Q: The target is a YegS/Rv2252/BmrU family lipid kinase from Prolixibacteraceae.

Target sequence: MSFNSDQIIFLINPSSGNGDYLRIIKAIQQCDDAIDHFITGSKEETKTFLETIDPKYKVLVICGGDGTINSVLNYAVKSKLVFAVLPNGSGNGFARELGYRKDVAFTIDRIKKGNTHEIDVLKVNDNYCCNVAGIGFDSFIAKQFEENSKRGLLTYVVETIKGFRNYQGIDASLTINNTTEEGSYFMICFANTRQFGNNTVIAPNADPHDGLIDVVLIRKFHKALIPFIALKLLSRKGKNSKYIRYYKTDTIKVDTRYSLFHTDGEPLVKTGTILNVKISDTIQLIQTQN

Starting minibinder: MDDDDDDFDDLYYDEDFEEEVRQLSLFYYQFYGVRFDKSFLFELLLLFFENDDFEEFAKEAIRKLREYVSKNPNENNKEFLDILDQ

Predicted starting complex, target first:
């Protein structure tokens, strides 16, 4: 299948990355001036655009980072669109995992080749997630980063250290395939892809094509022992240990009073005690490899 | 002079643990501002790798950490003691 240039539109978040979106628009026009673009100013504008998108468009190129991709999926996961990504954010874990490059000509070339593949999408209560969701320390840090995101990487490092000293962990009951376990956890991650953030592999065996979630359980441990956990995570072996457990499942239920979770780094608050995580949908993506 | 503290044989320079001792030292300094002797960290690493029971490791490691920082009082070690008591 091949796509005509008038079927392709770039959705551009001008607030992503270094704000060089004008260079991106110029590059699109230089490659093919029949390819359209839309600049979104807000999540509301993105929602309206997707709800009223001209049905002539078959390919949506998401130009931004993991947060922009997450926003688009929450409105468009059920659409007939084929997606591609032009990474232009501070966190590009999804794009890196799937081989997308910050290169307009490459992206357009792959679209015109017309090869697509399906990937799984997670649903976490009422929210979609294409990369990694989580509850516990990672959602706690994601919330603190959101509150300070305008201050850059140095603020993120400071808030991570501060949050680390103050975080108490979570108590939860987990249900996987009719088996229930209870415990105290530092964090629980639900991975569709291998990477968390930039170059942090949390689920080395994750495969977004297998219909399964990679669940990473990190048991609660004494704060003074976090350096030992860090040593183990640096190994990236993906094997069970005395304090890190890995599961593959198509659904998991987490029952906990801890209310803060995230999808693809976007912090969210649940209203009850239940977090339901499942493979719920697939999306079509432009293939970056031959 | 404590002979136990000075009994570094050639095992402490085993390639299998040199990098882990360095990383552990850096993490403790970065997160808590606490500096530990390399021989002490090596002892903790042996305990960590040889003990399959996390709860047994954790109990003994916390005890050893508390003992170490109690012998060497300073402002950072006092703050780390507060963490150990949580």
């Amino acid at each position: 299948m091949s796509f005509n240039s008038d079927q392709i539109i770039f959705l551009i978040n001008p607030s992503s990355g270094n704000g060089d979106y004008l260079r991106i628009i110029k590059a699109i026009q230089q490659c093919d001036d029949a390819i359209d673009h839309f600049i979104t100013g807000s999540k509301e504008e993105t929602k309206t655009f997707l709800e009223t998108i001209d049905p002539k468009y078959k390919v949506l190129v998401i130009c931004g980072g993991d947060g922009t991709i997450n926003s688009v999926l929450n409105y468009a996961v059920k659409s007939k669109l084929v997606f591609a990504v032009l990474p232009n954010g501070s966190g590009n874990g999804f794009a890196r995992e799937l081989g997308y490059r910050k290169d307009v000509a490459f992206t357009i070339d792959r679209i015109k080749k017309g090869n697509t593949h399906e990937i799984d999408v997670l649903k976490v209560n009422d929210n979609y997630c294409c990369n990694v969701a989580g509850i516990g320390f990672d959602s706690f840090i994601a919330k603190q980063f959101e509150e300070n995101s305008k201050r850059g990487l140095l603020t993120y490092v400071v808030e991570t250290i501060k949050g680390f000293r103050n975080y108490q962990g979570i108590d939860a009951s987990l249900t996987i395939n009719n088996t229930t376990e209870e415990g105290s956890y530092f964090m629980i991650c639900f991975a569709n892809t291998r990477q968390f953030g930039n170059n942090t592999v949390i689920a080395p065996n994750a495969d977004p094509h297998d219909g399964l979630i990679d669940v990473v359980l990190i048991r609660k441990f004494h704060k003074a022992l976090i350096p030992f956990i860090a040593l183990k995570l640096l190994s990236r072996k993906g094997k069970n240990s005395k304090y890190i457990r890995y599961y593959k499942t198509d659904t998991i239920k987490v029952d906990t009073r801890y209310s803060l979770f995230h999808t693809d780094g976007e912090p969210l608050v649940k209203t009850g005690t239940i977090l339901n995580v499942k493979i719920s949908d697939t999306i079509q993506l432009i293939q970056t490899q031959n | 002079m404590d002979d136990d503290d000075d009994d570094f044989d050639d095992l402490y320079y085993d390639e299998d643990f040199e990098e882990e001792v360095r990383q552990l030292s850096l993490f403790y300094y970065q997160f808590y501002g606490v500096r530990f002797d390399k021989s002490f960290l090596f002892e903790l690493l042996l305990l960590f790798f040889e003990n399959d029971d996390f709860e047994e490791f954790a109990k003994e490691a916390i005890r050893k950490l508390r003992e170490y920082v109690s012998k060497n009082p300073n402002e950072n070690n006092k703050e780390f003691l507060d963490i150990l008591d949580q």

A: All structures and changes in binding described here are computed, not measured.

Q: In the first trial, which direction does predicted binding move with the binder mutations F27Y and F54Y?

A: Sharply downward. In the starting design, F27 rests against the target's P227, A230, L231 and L234, and F54 against its F221, K242 and Y243. The variant cannot be placed reliably. Burying new hydroxyls in largely nonpolar surroundings may be costly, but neither mutation can be singled out.

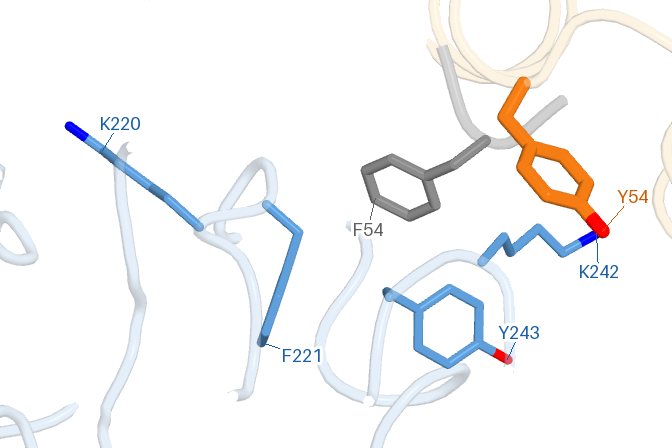
F54Y overlaid on the starting pose, with the old side chain gray, the new one orange, and target residues F221, K242 and Y243 blue. Dashes in these pictures mark polar contacts in a single prediction; only those that persist from model to model count as bonds in the text.

Q: Back on the starting design, what is the expected affinity change for F27L with F54V?

A: An increase, making this the best design so far. L27 keeps the target's P227, A230 and L231, and V54 keeps its K242 and Y243. Each gives up some contact, but the binder's E20 gains a salt bridge to target K232, while F48 and I83 gain packing. Smaller hydrophobic side chains may let the binder settle better.

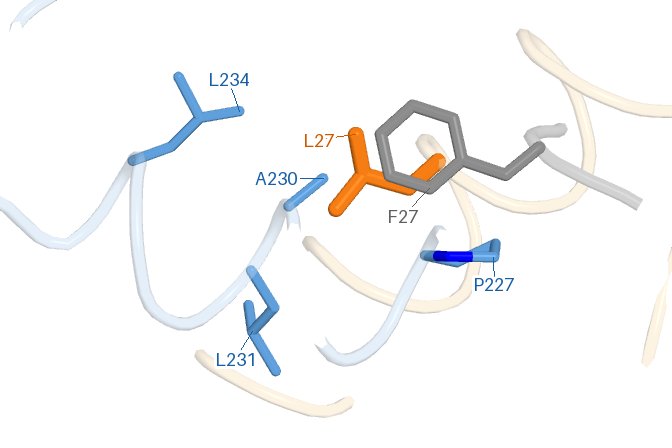
F27L beside target residues P227, A230, L231 and L234.

Q: With those carried forward, is L45S with I83L affinity-enhancing, affinity-reducing or neutral?

A: Affinity-reducing, by prediction. L83 keeps isoleucine's contacts with target K223 and A224, but the small, polar S45 only grazes target F228, where leucine packs. The binder shifts, and its F57 also loses F228, suggesting poorer coverage of that ring.

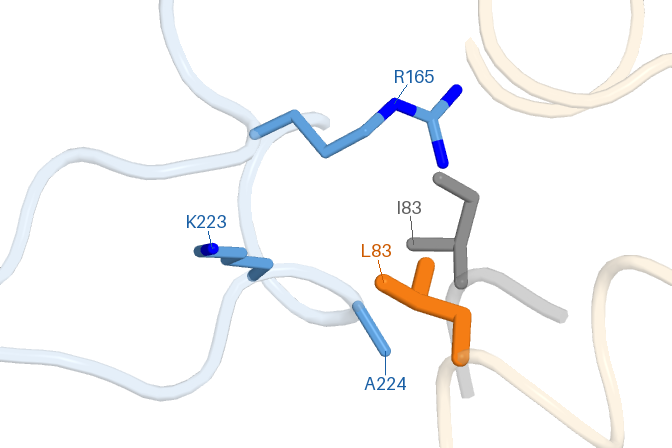
I83L beside target residues R165, K223 and A224.

Q: Is E15P with V54P predicted to strengthen or weaken binding?

A: Neither; it stays about the same, and the pair is not kept. Position 15 has no steady target contact either way. P54 retains valine's contacts and adds target R219, and binder F31 reaches target F164, perhaps offsetting the loss of E20's salt bridge.

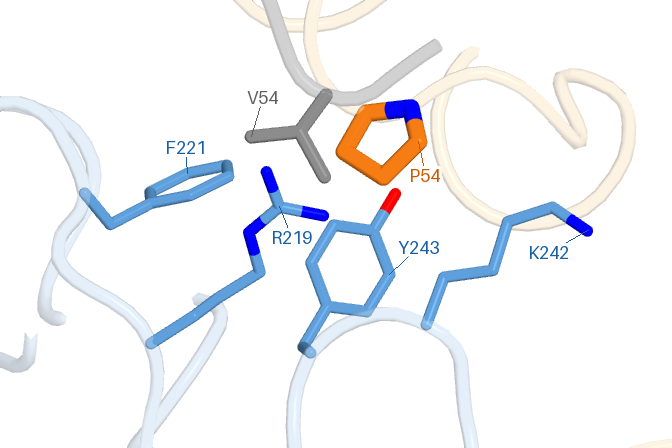
V54P beside target residues R219, K242 and Y243.

Q: Would you label F31R with L65V a gain, a loss or neutral?

A: A large predicted loss, with no dependable bound arrangement. Beforehand, F31 lies against target I226, and L65 just brushes target A224 and L225. Arginine's charge probably suits that greasy surface poorly, though valine could also unsettle the binder's third helix.

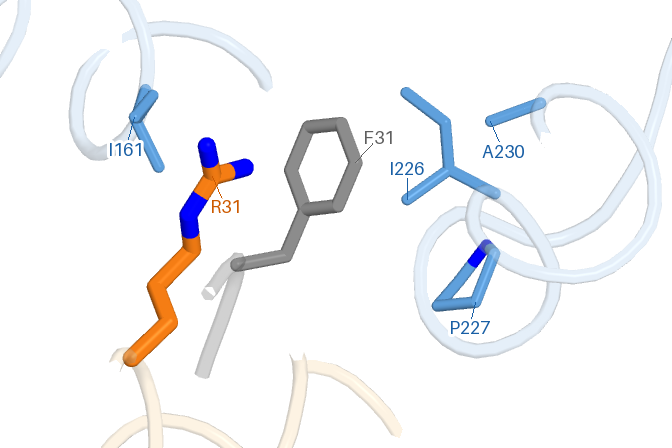
F31R overlaid on the earlier pose, near target residues I161, I226, P227 and A230.

Q: Which way does binding move with L24M and Q86F?

A: Far downward in the predictions. L24 sits against the target's P227 and F228, while Q86, at the binder's tip, hardly meets the target. Flexible methionine might fit less snugly than leucine, but the variant's placement is too uncertain for contacts to explain the result.

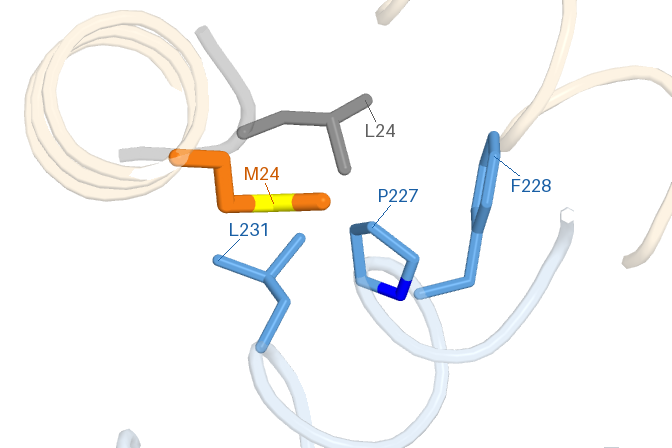
L24M overlaid on the earlier pose, near target residues P227, F228 and L231.

Q: What affinity change is expected for Y32L with F48M?

A: A large decrease. L32 reaches target F164 but loses I226 and the hydrogen bond to the target's K223 backbone. F48 spans the target's F228, K232, K242 and Y243, whereas M48 keeps only F228. Broad aromatic rings seem useful at one or both positions.

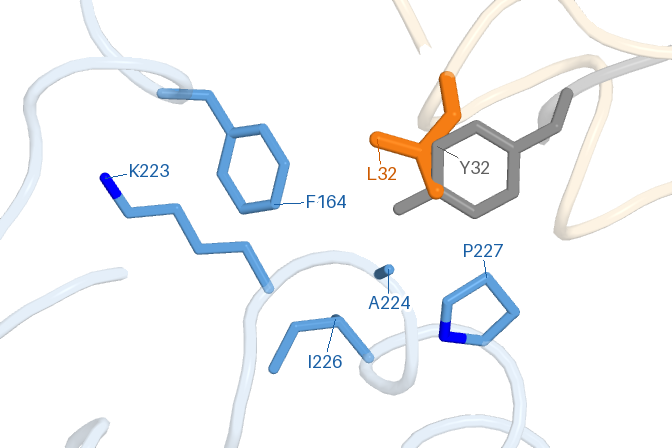
Y32L beside target residues F164, K223, A224, I226 and P227.

Q: How would you classify the effect of Y28F with F48W on affinity?

A: Affinity-enhancing, as modelled, and this becomes the best design so far. F28 gives up tyrosine's hydrogen bond to the target's A224 backbone but still covers its P227 and F228. W48 keeps all of phenylalanine's partners, including a backbone hydrogen bond to target K242. The larger ring may fill that site better, though the credit belongs to the pair.

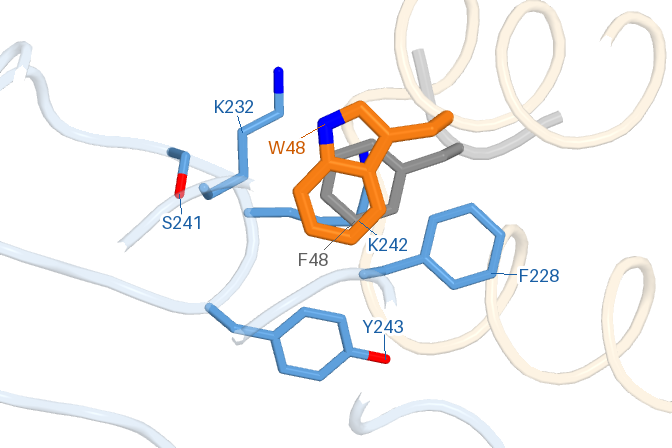
F48W beside target residues F228, K232, K242 and Y243.

Q: Building on that design, is L27V with D53I predicted to strengthen or weaken binding?

A: To weaken it greatly. The shorter V27 keeps target P227 but no longer reaches A230 or L231. I53 loses aspartate's faint touch on target K242, and binder W48 also loses its hold on that lysine. Valine may be too short here, though the loop mutation could matter too.

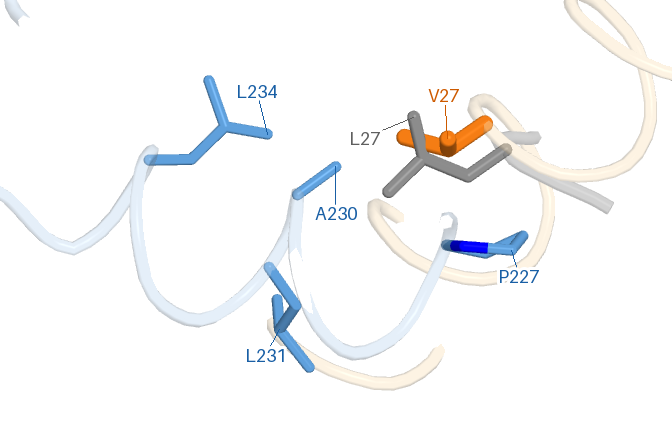
L27V beside target residues P227, A230 and L231.

Q: Is Y32E with F80Y a gain, a loss or neutral?

A: A large computed loss, leaving no trustworthy pose. Y32 normally covers the target's A224, I226 and P227, and F80 also meets A224. Both mutations bring polar groups to this nonpolar patch, where shedding their water is probably costly.

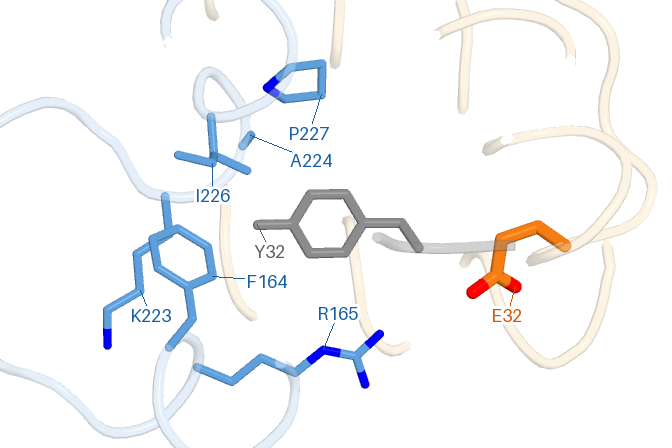
Y32E overlaid on the earlier pose, near target residues K223, A224, I226 and P227.

Q: Which direction does predicted binding take with F80H and L84I?

A: Downward. F80 and L84 both press on target A224, and neither replacement does, although I84 keeps the backbone hydrogen bond to target H222. Binder I83 loses A224 too, so the fourth helix appears to need that nonpolar packing.

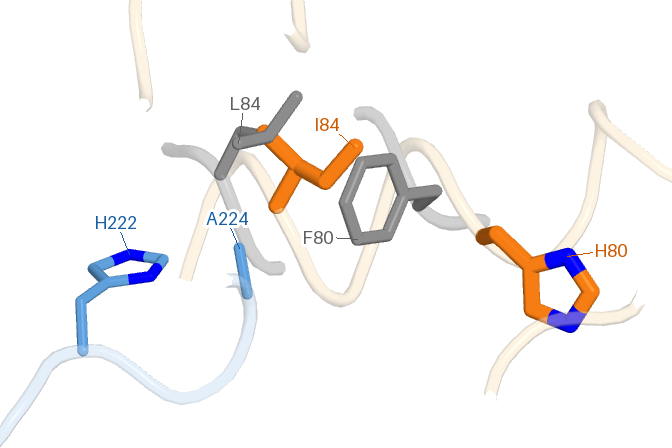
L84I and F80H beside target residues H222 and A224.

Q: What is the expected affinity change for L24F with V54M?

A: None to speak of, so neither is kept. F24 meets the same target residues as leucine, and M54 adds target R219 and a backbone hydrogen bond to Y243. Binder Q23, F28 and I62 lose some packing, which may cancel the gains.

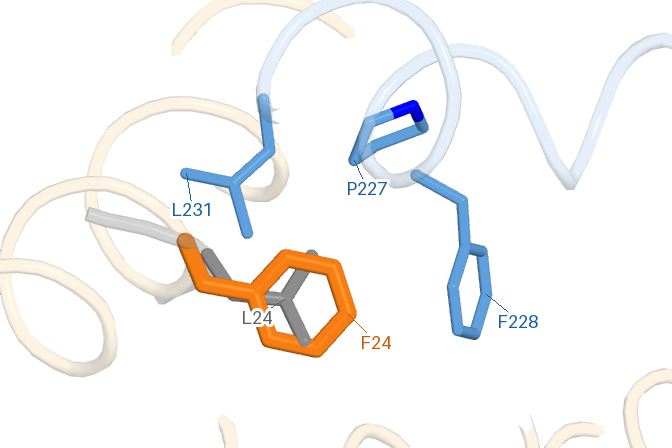
L24F beside target residues P227, F228 and L231.

Q: Does Y32F with W48Y classify as enhancing, reducing or neutral?

A: Neutral for predicted affinity, and the best design so far stands. F32 loses the hydrogen bond to target K223 but keeps its packing, suggesting that the ring matters more than the hydroxyl. Y48 retains tryptophan's contacts except target K232.

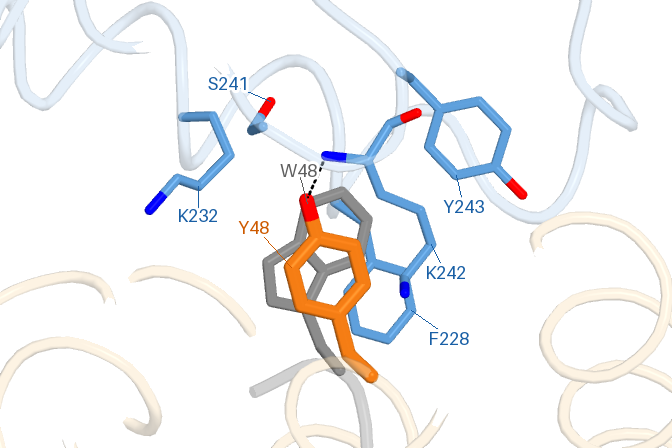
W48Y beside target residues F228, K232, K242 and Y243.

Q: Should L44F with F80L strengthen or weaken binding?

A: It is predicted to weaken it. Position 44 still meets target F228, and position 80 target A224. Despite new contacts elsewhere, binder F28 loses target F228 and Y32 loses target I226, so the altered shapes may disturb the first helix's fit.

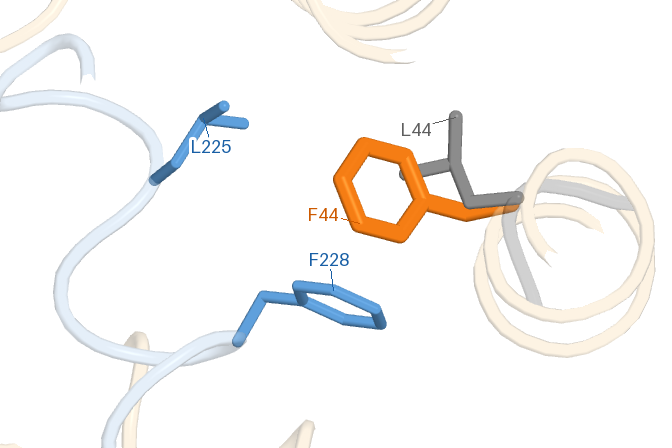
L44F beside target residues L225 and F228.

Q: Which label fits F28L with L84D: gain, loss or neutral?

A: Loss, and a large one by prediction, with no clear bound position. The mutations remove a ring from the target's P227 and F228 and put a charge where leucine meets its A224. Either could undermine the hydrophobic packing.

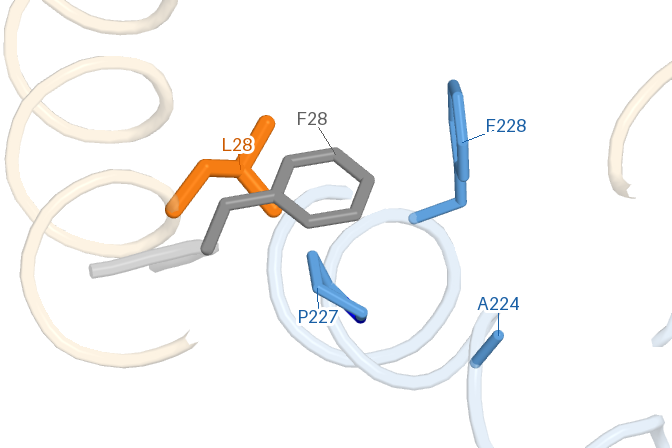
F28L overlaid on the earlier pose, near target residues A224, P227 and F228.

Q: Where does computed binding move with A58V and F80M?

A: Steeply downward. V58 presses on target L225, which alanine only skims, and M80 keeps target A224. However, binder Y32 loses target I226, F57 loses target Y243, and L84 loses its hydrogen bond to target H222. Extra bulk at 58 or the missing ring at 80 may displace these neighbours.

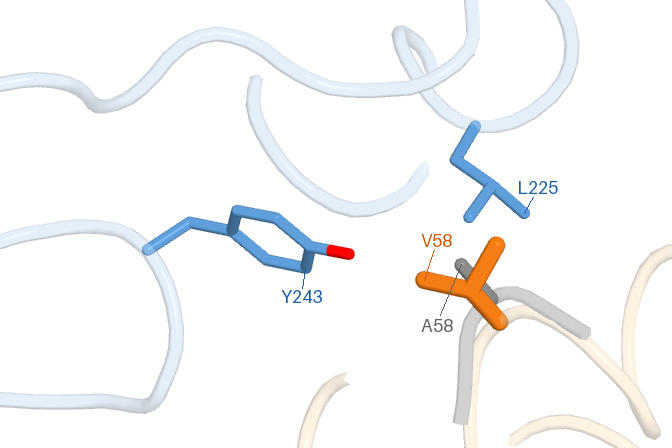
A58V beside target residues L225 and Y243.

Q: What change in affinity is expected for L27V with I83F?

A: A large decrease. V27 again loses the target's A230 and L231. F83 keeps target K223 and A224, but binder L84 loses A224. Both trials containing L27V fare badly, which points toward valine's short reach without isolating it.

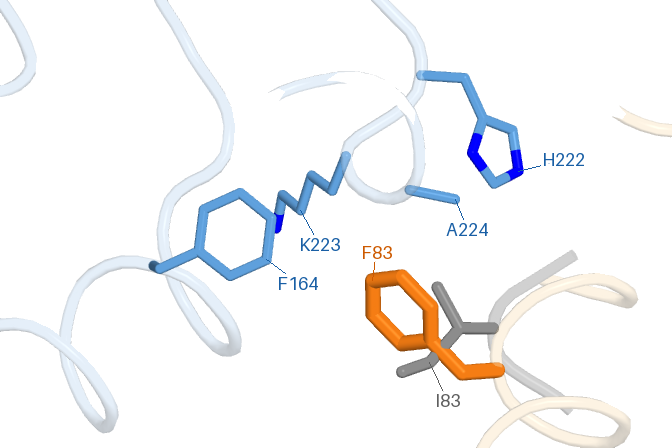
I83F beside target residues H222, K223 and A224.

Q: Which design is best overall?

A: The one carrying F27L, Y28F, F48W and F54V. It is predicted to bind far better than the start, with a confidently modelled interface.

Its sequence: MDDDDDDFDDLYYDEDFEEEVRQLSLLFYQFYGVRFDKSFLFELLLLWFENDDVEEFAKEAIRKLREYVSKNPNENNKEFLDILDQ

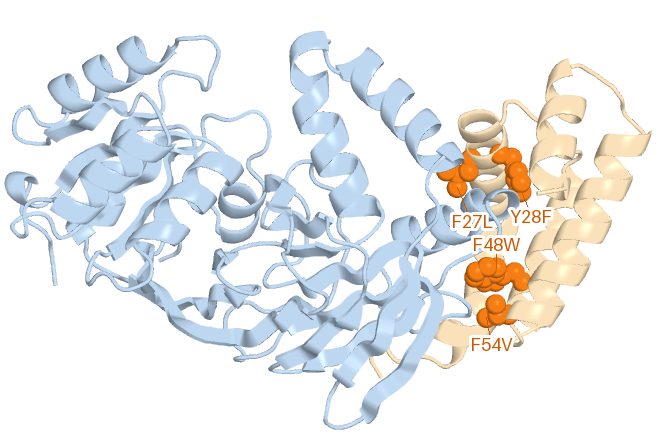
The final complex, with the target pale blue, the binder pale orange, and side chains that differ from the start as orange spheres.

Q: What does this target want from a binder?

A: The predictions favor close hydrophobic coverage of the target's helix from A224 to L231. The binder's first helix supplies L24, L27, F28, F31 and Y32, with leucine preferred at 27 and rings at 28, 31 and 32. Binder L44 and F57 cover target F228, while F80, I83 and L84 gather around target A224. Near the target's K242 and Y243, the predictions favor an aromatic at binder position 48 and accept valine, proline or methionine at 54.

They disfavor charges at binder positions 31, 32 and 84, valine at 27, and every tried replacement of F80. Because the mutations come in pairs, each of these single-position preferences remains an inference.